A nanobody against a lophotrochozoan O-methyltransferase domain

A phenylalanine on one of the target's helices, surrounded by binder side chains, was the landmark of the site examined here. The target was an O-methyltransferase domain-containing protein from Lophotrochozoa, possibly a single domain of it, and the binder was a 121-residue nanobody (VHH). All structures and binding effects were computed from modelled interfaces, and none was measured.

Target sequence: GVFTGMSAMGIALVLPEDGKLVALDINDDYANIGRPFWKKAGVDKKINFIKGPALESLNKLINDGESGTFDFAFIDADKINYDNYYEACLKLVRSGGIIAIDNTLWDGRVYDPTANDTTTNIIRRLNEKILKDERVYVSLLVIGDGTTLCFKK

Starting nanobody: EVQLVESGGGLVQPGGSLRLSCAASGSISIIEIMAWYRQAPGKGRELVAGIERDGSTLYADSVKGRFTISRDNAKNTLYLQMNSLRPEDTAVYYCAFLVPRGSLFSASAYWGQGTLVTVSS

Computed backbone of the complex, before any changes:
Amino acid sequence: GVFTGMSAMGIALVLPEDGKLVALDINDDYANIGRPFWKKAGVDKKINFIKGPALESLNKLINDGESGTFDFAFIDADKINYDNYYEACLKLVRSGGIIAIDNTLWDGRVYDPTANDTTTNIIRRLNEKILKDERVYVSLLVIGDGTTLCFKK
Amino acid sequence: EVQLVESGGGLVQPGGSLRLSCAASGSISIIEIMAWYRQAPGKGRELVAGIERDGSTLYADSVKGRFTISRDNAKNTLYLQMNSLRPEDTAVYYCAFLVPRGSLFSASAYWGQGTLVTVSS
Repeated sequence: GVFTGMSAMGIALVLPEDGKLVALDINDDYANIGRPFWKKAGVDKKINFIKGPALESLNKLINDGESGTFDFAFIDADKINYDNYYEACLKLVRSGGIIAIDNTLWDGRVYDPTANDTTTNIIRRLNEKILKDERVYVSLLVIGDGTTLCFKK
Repeated sequence: EVQLVESGGGLVQPGGSLRLSCAASGSISIIEIMAWYRQAPGKGRELVAGIERDGSTLYADSVKGRFTISRDNAKNTLYLQMNSLRPEDTAVYYCAFLVPRGSLFSASAYWGQGTLVTVSS
């Protein structure tokens, strides 16, 4: 079908043998249920899953010399840190790699002039930043609550 | 909202059999993975068996050949036939469903409350 429910596994399957991805999620249930199946498919070592808050973990990867070594990054963790996650993932992902950021329409609140909470403003500012960011090509997929794909130049 | 309800647990003698069921309620159109996990006292939760939408199965080595997982996609129901039960199979058994969230890259996990299986003479 169109939806496999194992998006990290699907991406890992099409990566080269030495390819890798990083996935940030506020909840680790997806990884806990999925990892045995990642192992069955032979892609578990391509998937670096980080339960949020993830900034310390991402900075450790950068400090350990892993900048530019990832093919794909997926951001679906705590929204308050989205800008920080975007910047860290932009360092970690190689030229030609992809950063996918989930929930970037934030249930329509980014376009609601009465929505002024911290989280909405963070997502709104990040969307504006990415639109003007010359380091990436940008595509917004209007699926679910919005997924922004940033193709690193 | 999705709710998972397990049934079929109980007390059984070694060598006996039990059949566990797990039914989902609520608005679910597609469930990619259905799985049974178990947790014995003092231990972490471990995979027992899983089944993908296409029928592909995965079993823990400790249960292979004794347990059979199956799913009914029309009823959103998961089954575990447990034969040749041993005292080390004693645990709380949890069902888990992995369901796409509609985005390309994420899924939601749902867990049942658990059903106790005790294997004792």

Residues were numbered sequentially along each chain, not by an antibody scheme. In the starting model, the landmark, target F37, met CDR1 and CDR2, while CDR3 reached across to the target's strands. Each candidate carried binder mutations and was compared with its parent, the best design up to that point.

1. G50N+F105W changed a CDR2 glycine that grazed target F37 and a CDR3 phenylalanine lodged among target I11, F72, F74, A100, T147 and L149. With both in place, the binder was predicted to bind far worse. No reliable pose emerged. The indole may have been too large for that hydrophobic pocket, or asparagine may have crowded target F37, but the two effects could not be separated.

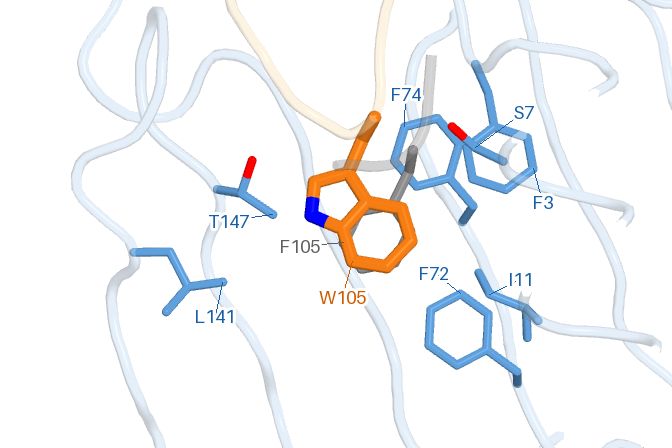
F105W near target I11, F72, F74 and T147, with the old side chain gray, the new one orange and target residues blue. Each close-up shows one of several predicted models, with close polar atoms joined by dashes; only those that persist from model to model count as bonds in the text.

2. S103L+L104K altered CDR3, where S103 had hydrogen-bonded to target D102 and L104 had rested on target L141 and I143. The variant was expected to bind about as well as the parent. L103 took up packing on target I143, while K104 formed a salt bridge with target D102 and a backbone hydrogen bond to target S7. Binder S106 lost its bond to target D102, so the polar and hydrophobic roles seemed merely to have changed hands.

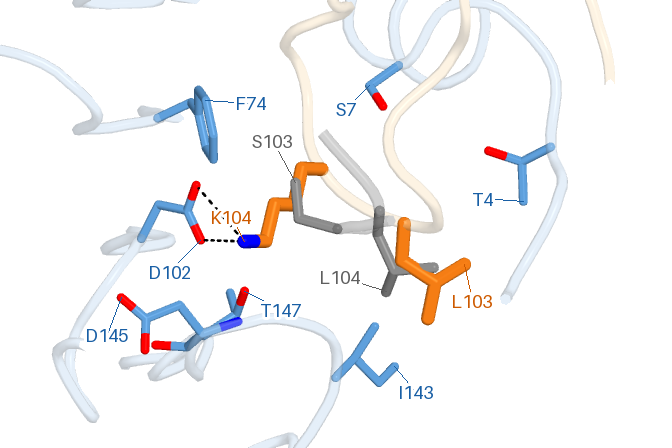
S103L+L104K beside target S7, D102 and I143.

3. E32L+S106R replaced a CDR1 glutamate lying against target T4 and a CDR3 serine that touched target F74 and hydrogen-bonded to target D102. The modelled interface bound no differently. L32 covered target T4 and G5, and R106 made a salt bridge with target D76 and a hydrogen bond to target N103. The nearby positive charge of target K79, and the loss of contact between binder A107 and target Y30, may have offset these gains.

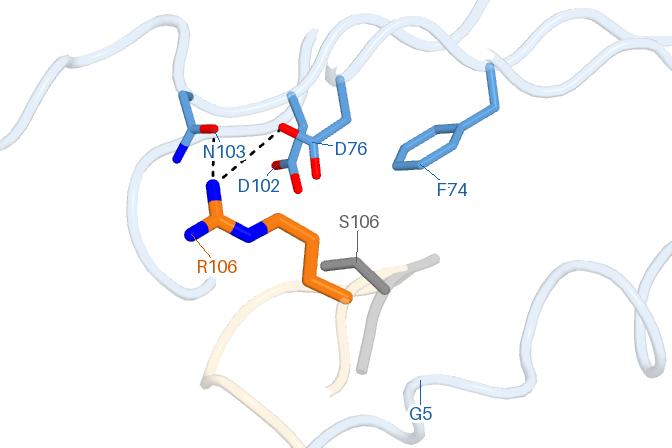
S106R among target F74, D76, D102 and N103.

4. L104P+S106I removed the CDR3 leucine on target L141 and I143 and the serine on target F74 and D102. Predicted affinity was essentially that of the parent. P104 settled on target M6, I106 lay against target D25, F74 and D76, and binder F105 lost touch with target T147. New packing apparently made up for the missing hydrogen bond.

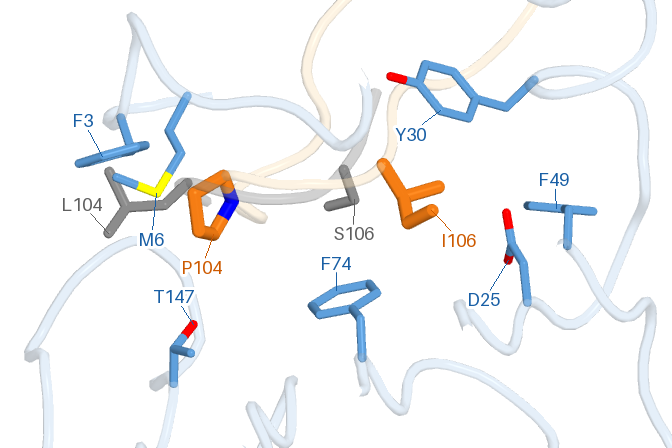
L104P+S106I with target M6, D25 and F74.

5. G50M+S106N enlarged the CDR2 glycine at the edge of target F37 and put an amide in place of the CDR3 hydroxyl bonded to target D102. With these mutations, computed binding was much poorer, and the model found no dependable pose. Position 106 had already accepted arginine and isoleucine, whereas both candidates with a side chain at position 50 had fared badly. Crowding at position 50 was therefore the likelier cause, although it was never tested alone.

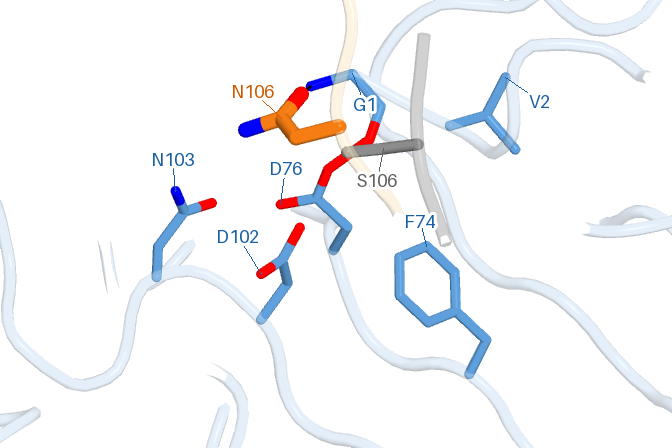
S106N near target F74, D76 and D102.

6. A107F+A109G changed two CDR3 alanines, which had touched target Y30 and D29, respectively. The variant was predicted to bind more avidly than the parent. F107 spanned target S7 and Y30, while G109 only brushed target D29 and I33. The ring probably filled space that alanine had left open beside the tyrosine, and glycine may have helped the loop adjust. Both mutations were carried forward.

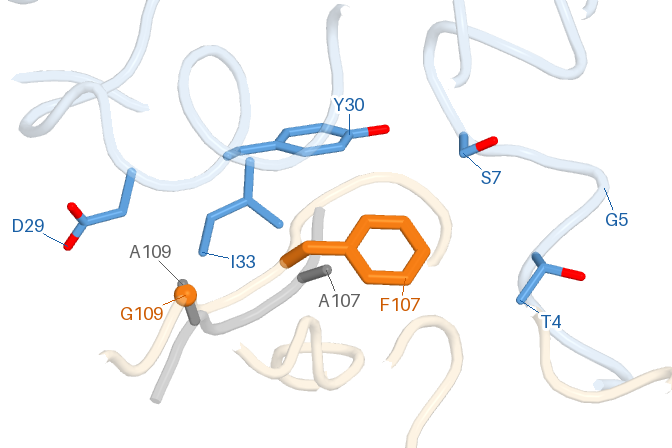
A107F+A109G alongside target S7, D29, Y30 and I33.

7. E32S+L104I shortened CDR1 E32, now only glancing off target T4, and isomerized CDR3 L104, now resting on target M6 and I143. Binding at the modelled interface was about the same. S32 made no lasting contact, and I104 packed against target F3, I143 and T147 with a main-chain hydrogen bond to target M6. Neither position appeared to demand a particular side chain, and the parent was retained.

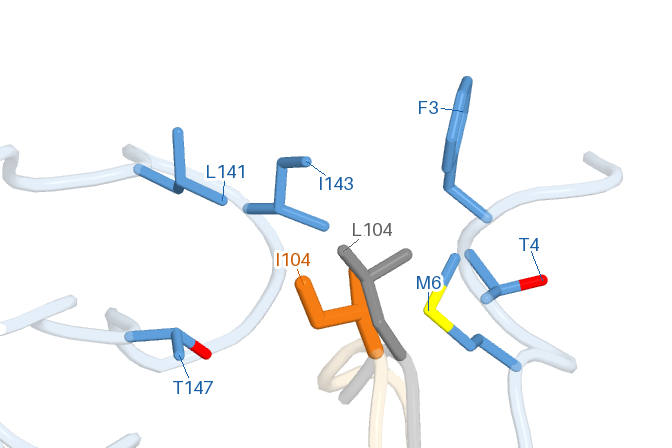
L104I among target F3, M6, I143 and T147.

8. I33F+F107W enlarged the CDR1 isoleucine on target F37 and the CDR3 phenylalanine on target S7 and Y30. Predicted affinity was lower than the parent's. Binder F33 added contacts with target F3 and I33, W107 added target M6, binder E52 reached target V2, and binder W111 met target D29. However, CDR2 lost the packing of E52 on target F37, the backbone bond from T57 to target K40, and the contact of L58 with target P36. The extra bulk may have levered CDR2 away from the helix.

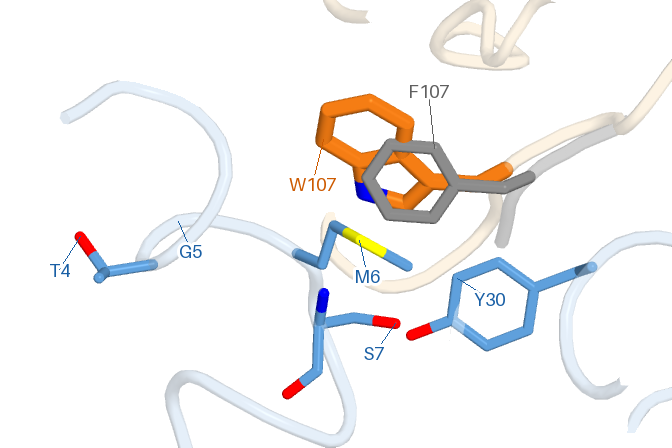
F107W against target M6, S7 and Y30.

9. G102F+G109R put large side chains on two CDR3 glycines, the first skimming target I143 and G144 and the second target D29 and I33. The binder carrying them was expected to bind far worse. It could not be placed with confidence. Either site may have lacked room, or the loop may have needed a backbone shape that glycine adopts most easily.

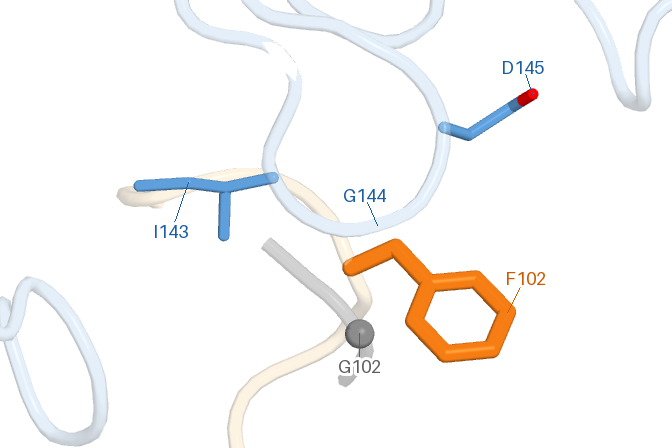
G102F next to target I143, G144 and D145.

10. P100Q+L104A replaced a CDR3 proline with no persistent target contact and trimmed the CDR3 leucine on target M6 and I143. The variant was computed to bind more tightly than the parent. Q100 hydrogen-bonded to the backbone of target G5, and A104 touched target F3 while pairing main chain to main chain with target M6. Binder E32 also gained a bond to target S7, and binder F105 a contact with target L149. The pair, which was carried forward, plausibly helped by satisfying exposed backbone groups in the target's N-terminal loop.

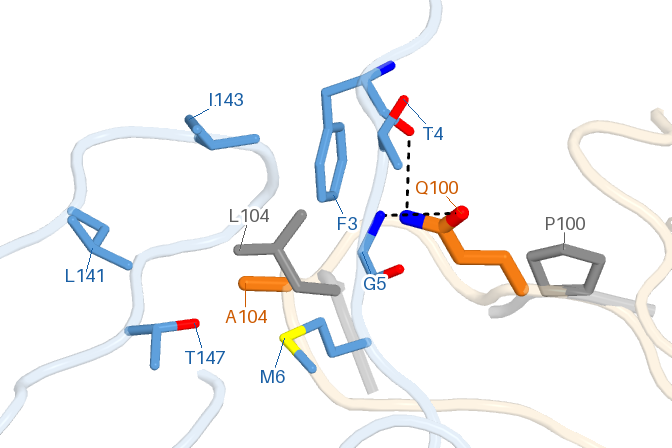
P100Q+L104A along target F3, T4, G5 and M6.

11. L58I+F107V introduced β-branched residues for the CDR2 leucine on target P36, F37 and K40 and the CDR3 phenylalanine on target S7 and Y30. The interface was predicted to bind worse. I58 no longer reached target P36, V107 kept only target Y30, and binder E32 lost its bond to target S7. Both replacements covered less of the target, so either could have contributed.

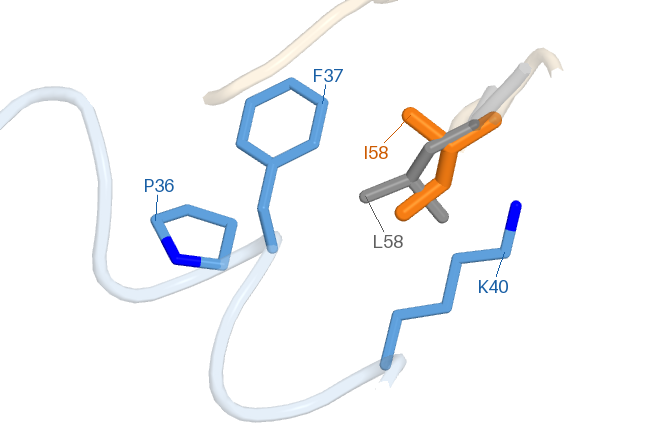
L58I facing target P36, F37 and K40.

12. A96V+F105Y enlarged CDR3 A96, which lay on target I33, and added a hydroxyl to CDR3 F105, in the pocket that now included target M6. Computed affinity fell far below the parent's. V96 still touched target I33, but Y105 lost target F72, A100 and L149. Binder A35 also left target F37, and binder W111 lost a hydrogen bond to target D29. A hydroxyl is costly to bury among nonpolar residues and probably kept the ring from seating fully, though valine may have shared the blame.

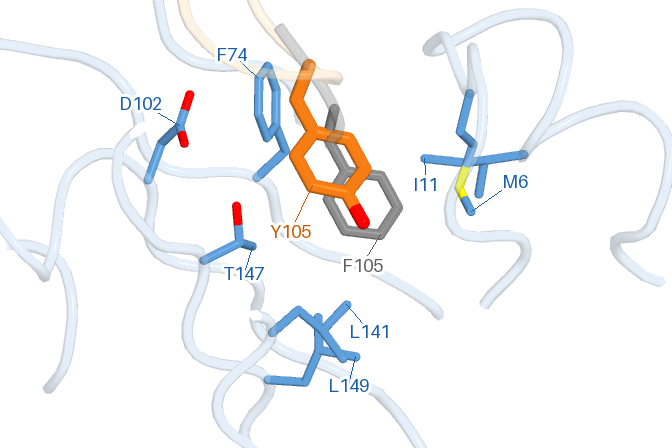
F105Y among target M6, I11, F74, T147 and L149.

13. L98V+S103G shrank two CDR3 residues, a leucine on target Y30 and I33 and a serine hydrogen-bonded to target D102. With this pair, the binder was predicted to bind better. V98 kept both helix contacts, G103 only skimmed target D102, I143 and T147, and binder F107 gained target M6. The contacts did not fully explain the gain, although smaller residues may have let the loop settle more comfortably. Both mutations were carried forward.

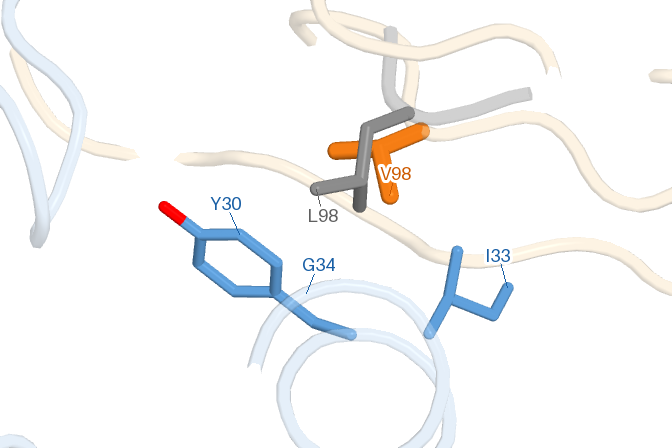
L98V beside target Y30, I33 and G34.

14. L58I+Y110E combined a change to the CDR2 leucine on target P36, F37 and K40 with an acid in place of a CDR3 tyrosine that scarcely met target I33. The variant was expected to bind far less avidly than the parent. No trustworthy pose was obtained. L58I had now appeared in two unfavorable pairs, which cast suspicion on it, but the tyrosine might also have supported CDR3, or the new charge might have repelled target D29.

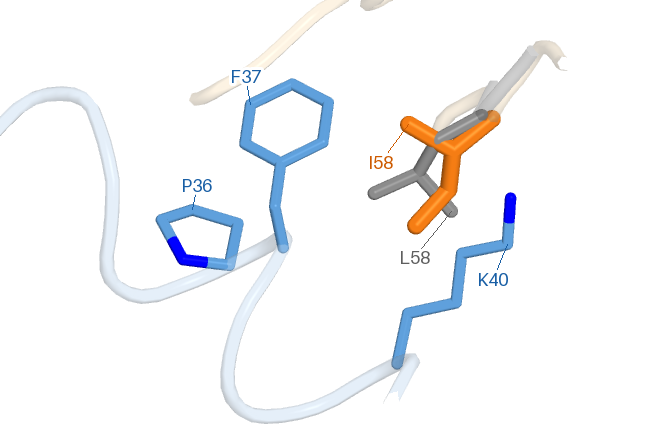
L58I near target P36, F37 and K40, with the variant laid onto the parent's pose.

15. F105R+S106A exchanged the pocket-filling CDR3 phenylalanine and the adjacent serine, by then hydrogen-bonded to target D76 and D102. The modelled interface bound worse. R105 abandoned the pocket for target F3 and I143, hydrogen-bonding to the F3 backbone, and A106 merely touched target F74. Binder E32 gained target M9 and Y30, but binder Q100 and A104 lost bonds to the backbone of target F3 and M6, and binder I30 left target T4. Vacating the pocket, a poor home for a charge, was probably the main cost.

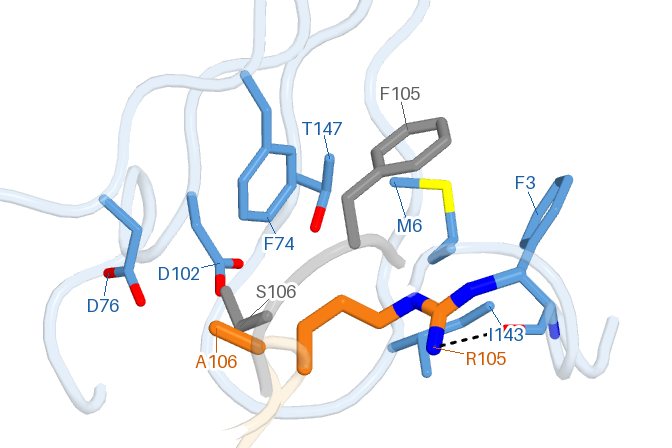
F105R+S106A with target F3, F74, D76, D102 and I143, the parent laid onto the new pose.

16. F107Y+G109I modified the CDR3 ring lying across target G5, M6, S7 and Y30 and the CDR3 glycine just within reach of target D29, Y30 and I33. Predicted affinity was far lower than the parent's. The pose was too uncertain for contacts to be assigned. As with arginine earlier, a large residue at position 109 may have collided with the helix, although the tyrosine hydroxyl could not be excluded as a cause.

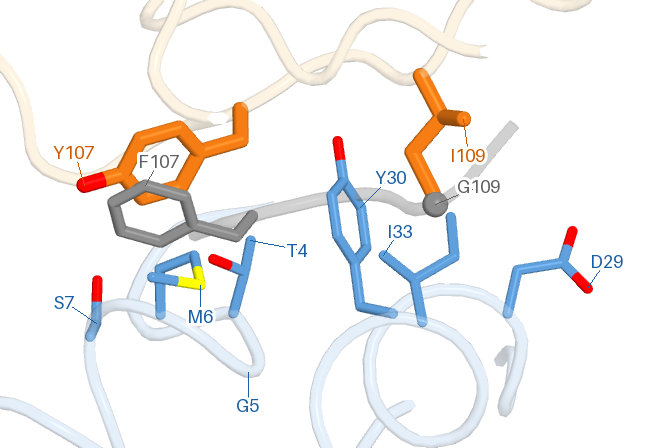
F107Y+G109I near target M6, S7, D29, Y30 and I33.

17. S29R+R53G added an arginine at a CDR1 position with no stable target contact and removed one from CDR2 that grazed target T4 and G5. With both in place, computed binding was about the same. R29 only brushed target T4, I143 and G144, and G53 made no sustained contact. Binder Q100 moved a hydrogen bond from the backbone of target F3 to that of T4, while binder I30 and F107 lost target T4 and G5, respectively. Both mutated positions seemed peripheral, and the parent was retained.

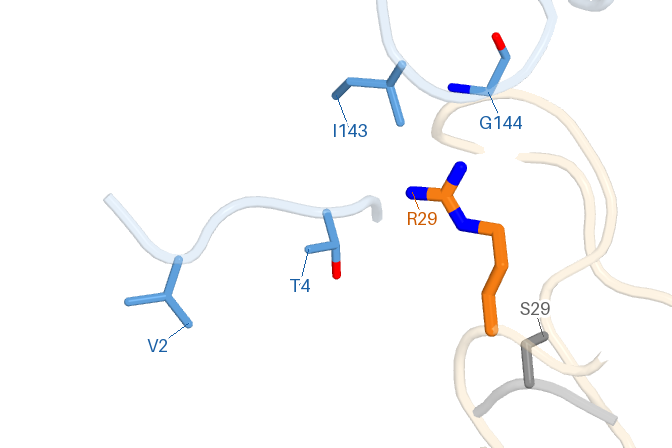
S29R near target T4, I143 and G144.

18. I33D+F97I made the CDR1 residue on target F37 acidic and reduced a CDR3 phenylalanine that hardly touched target I33. The variant was predicted to bind about as well as the parent. D33 still lay on target F37 and I97 remained marginal, while binder I30, E32 and L47 lost contacts with target T4, S7 and F37, respectively. The contacts did not explain this tolerance, though binder position 33 may have been exposed enough to accept a charge. The parent was retained.

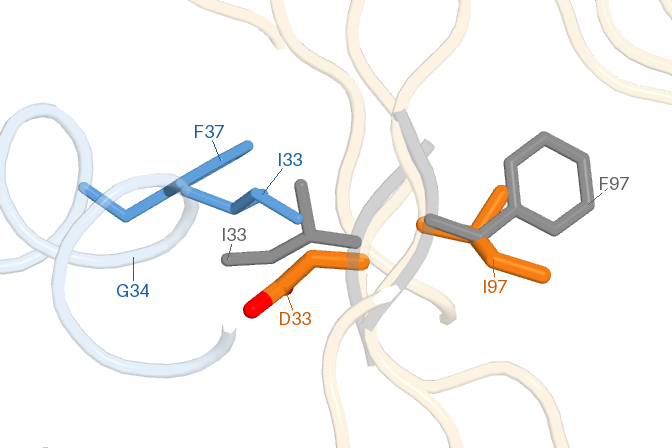
I33D+F97I beside target I33, G34 and F37.

The best design overall was candidate 13, which carried L98V+P100Q+S103G+L104A+A107F+A109G, all in CDR3. Its interface was modelled with confidence, and it was predicted to bind far better than the starting nanobody.

Final nanobody: EVQLVESGGGLVQPGGSLRLSCAASGSISIIEIMAWYRQAPGKGRELVAGIERDGSTLYADSVKGRFTISRDNAKNTLYLQMNSLRPEDTAVYYCAFVVQRGGAFSFSGYWGQGTLVTVSS

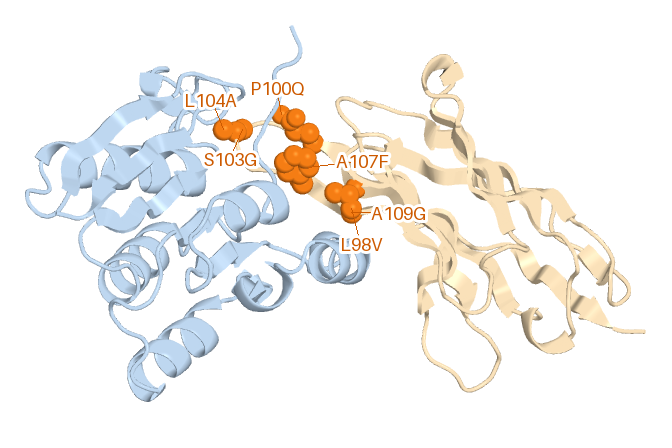
The whole final complex, with the target pale blue, the binder pale orange and the side chains that differ from the start as orange spheres.

Taken together, the predictions favored two phenylalanines in binder CDR3: F105 in the hydrophobic pocket of target M6, I11, F72, F74, A100, T147 and L149, and F107 between the target's N-terminal loop and Y30. Around them, they favored binder Q100 and A104 bonding to that loop's backbone, and compact residues at binder positions 98 and 103. Binder S106 suited target D76 and D102, but was replaceable. On the helical side, the favored arrangement kept binder L58 on target P36 and F37, binder E52 and T57 bonded to target K40, and binder Y37, A96, V98 and W111 around target I33.

Because mutations came in pairs, the cautions were inferences. The predictions argued against larger or more polar residues at binder position 105, against tryptophan, tyrosine or valine at 107, against isoleucine at 58 and, on thinner evidence, against phenylalanine at 33, valine at 96 and glutamate at 110. They also favored keeping glycine at binder positions 50, 102 and 109, where every larger substitution for it came with the loss of a reliable pose.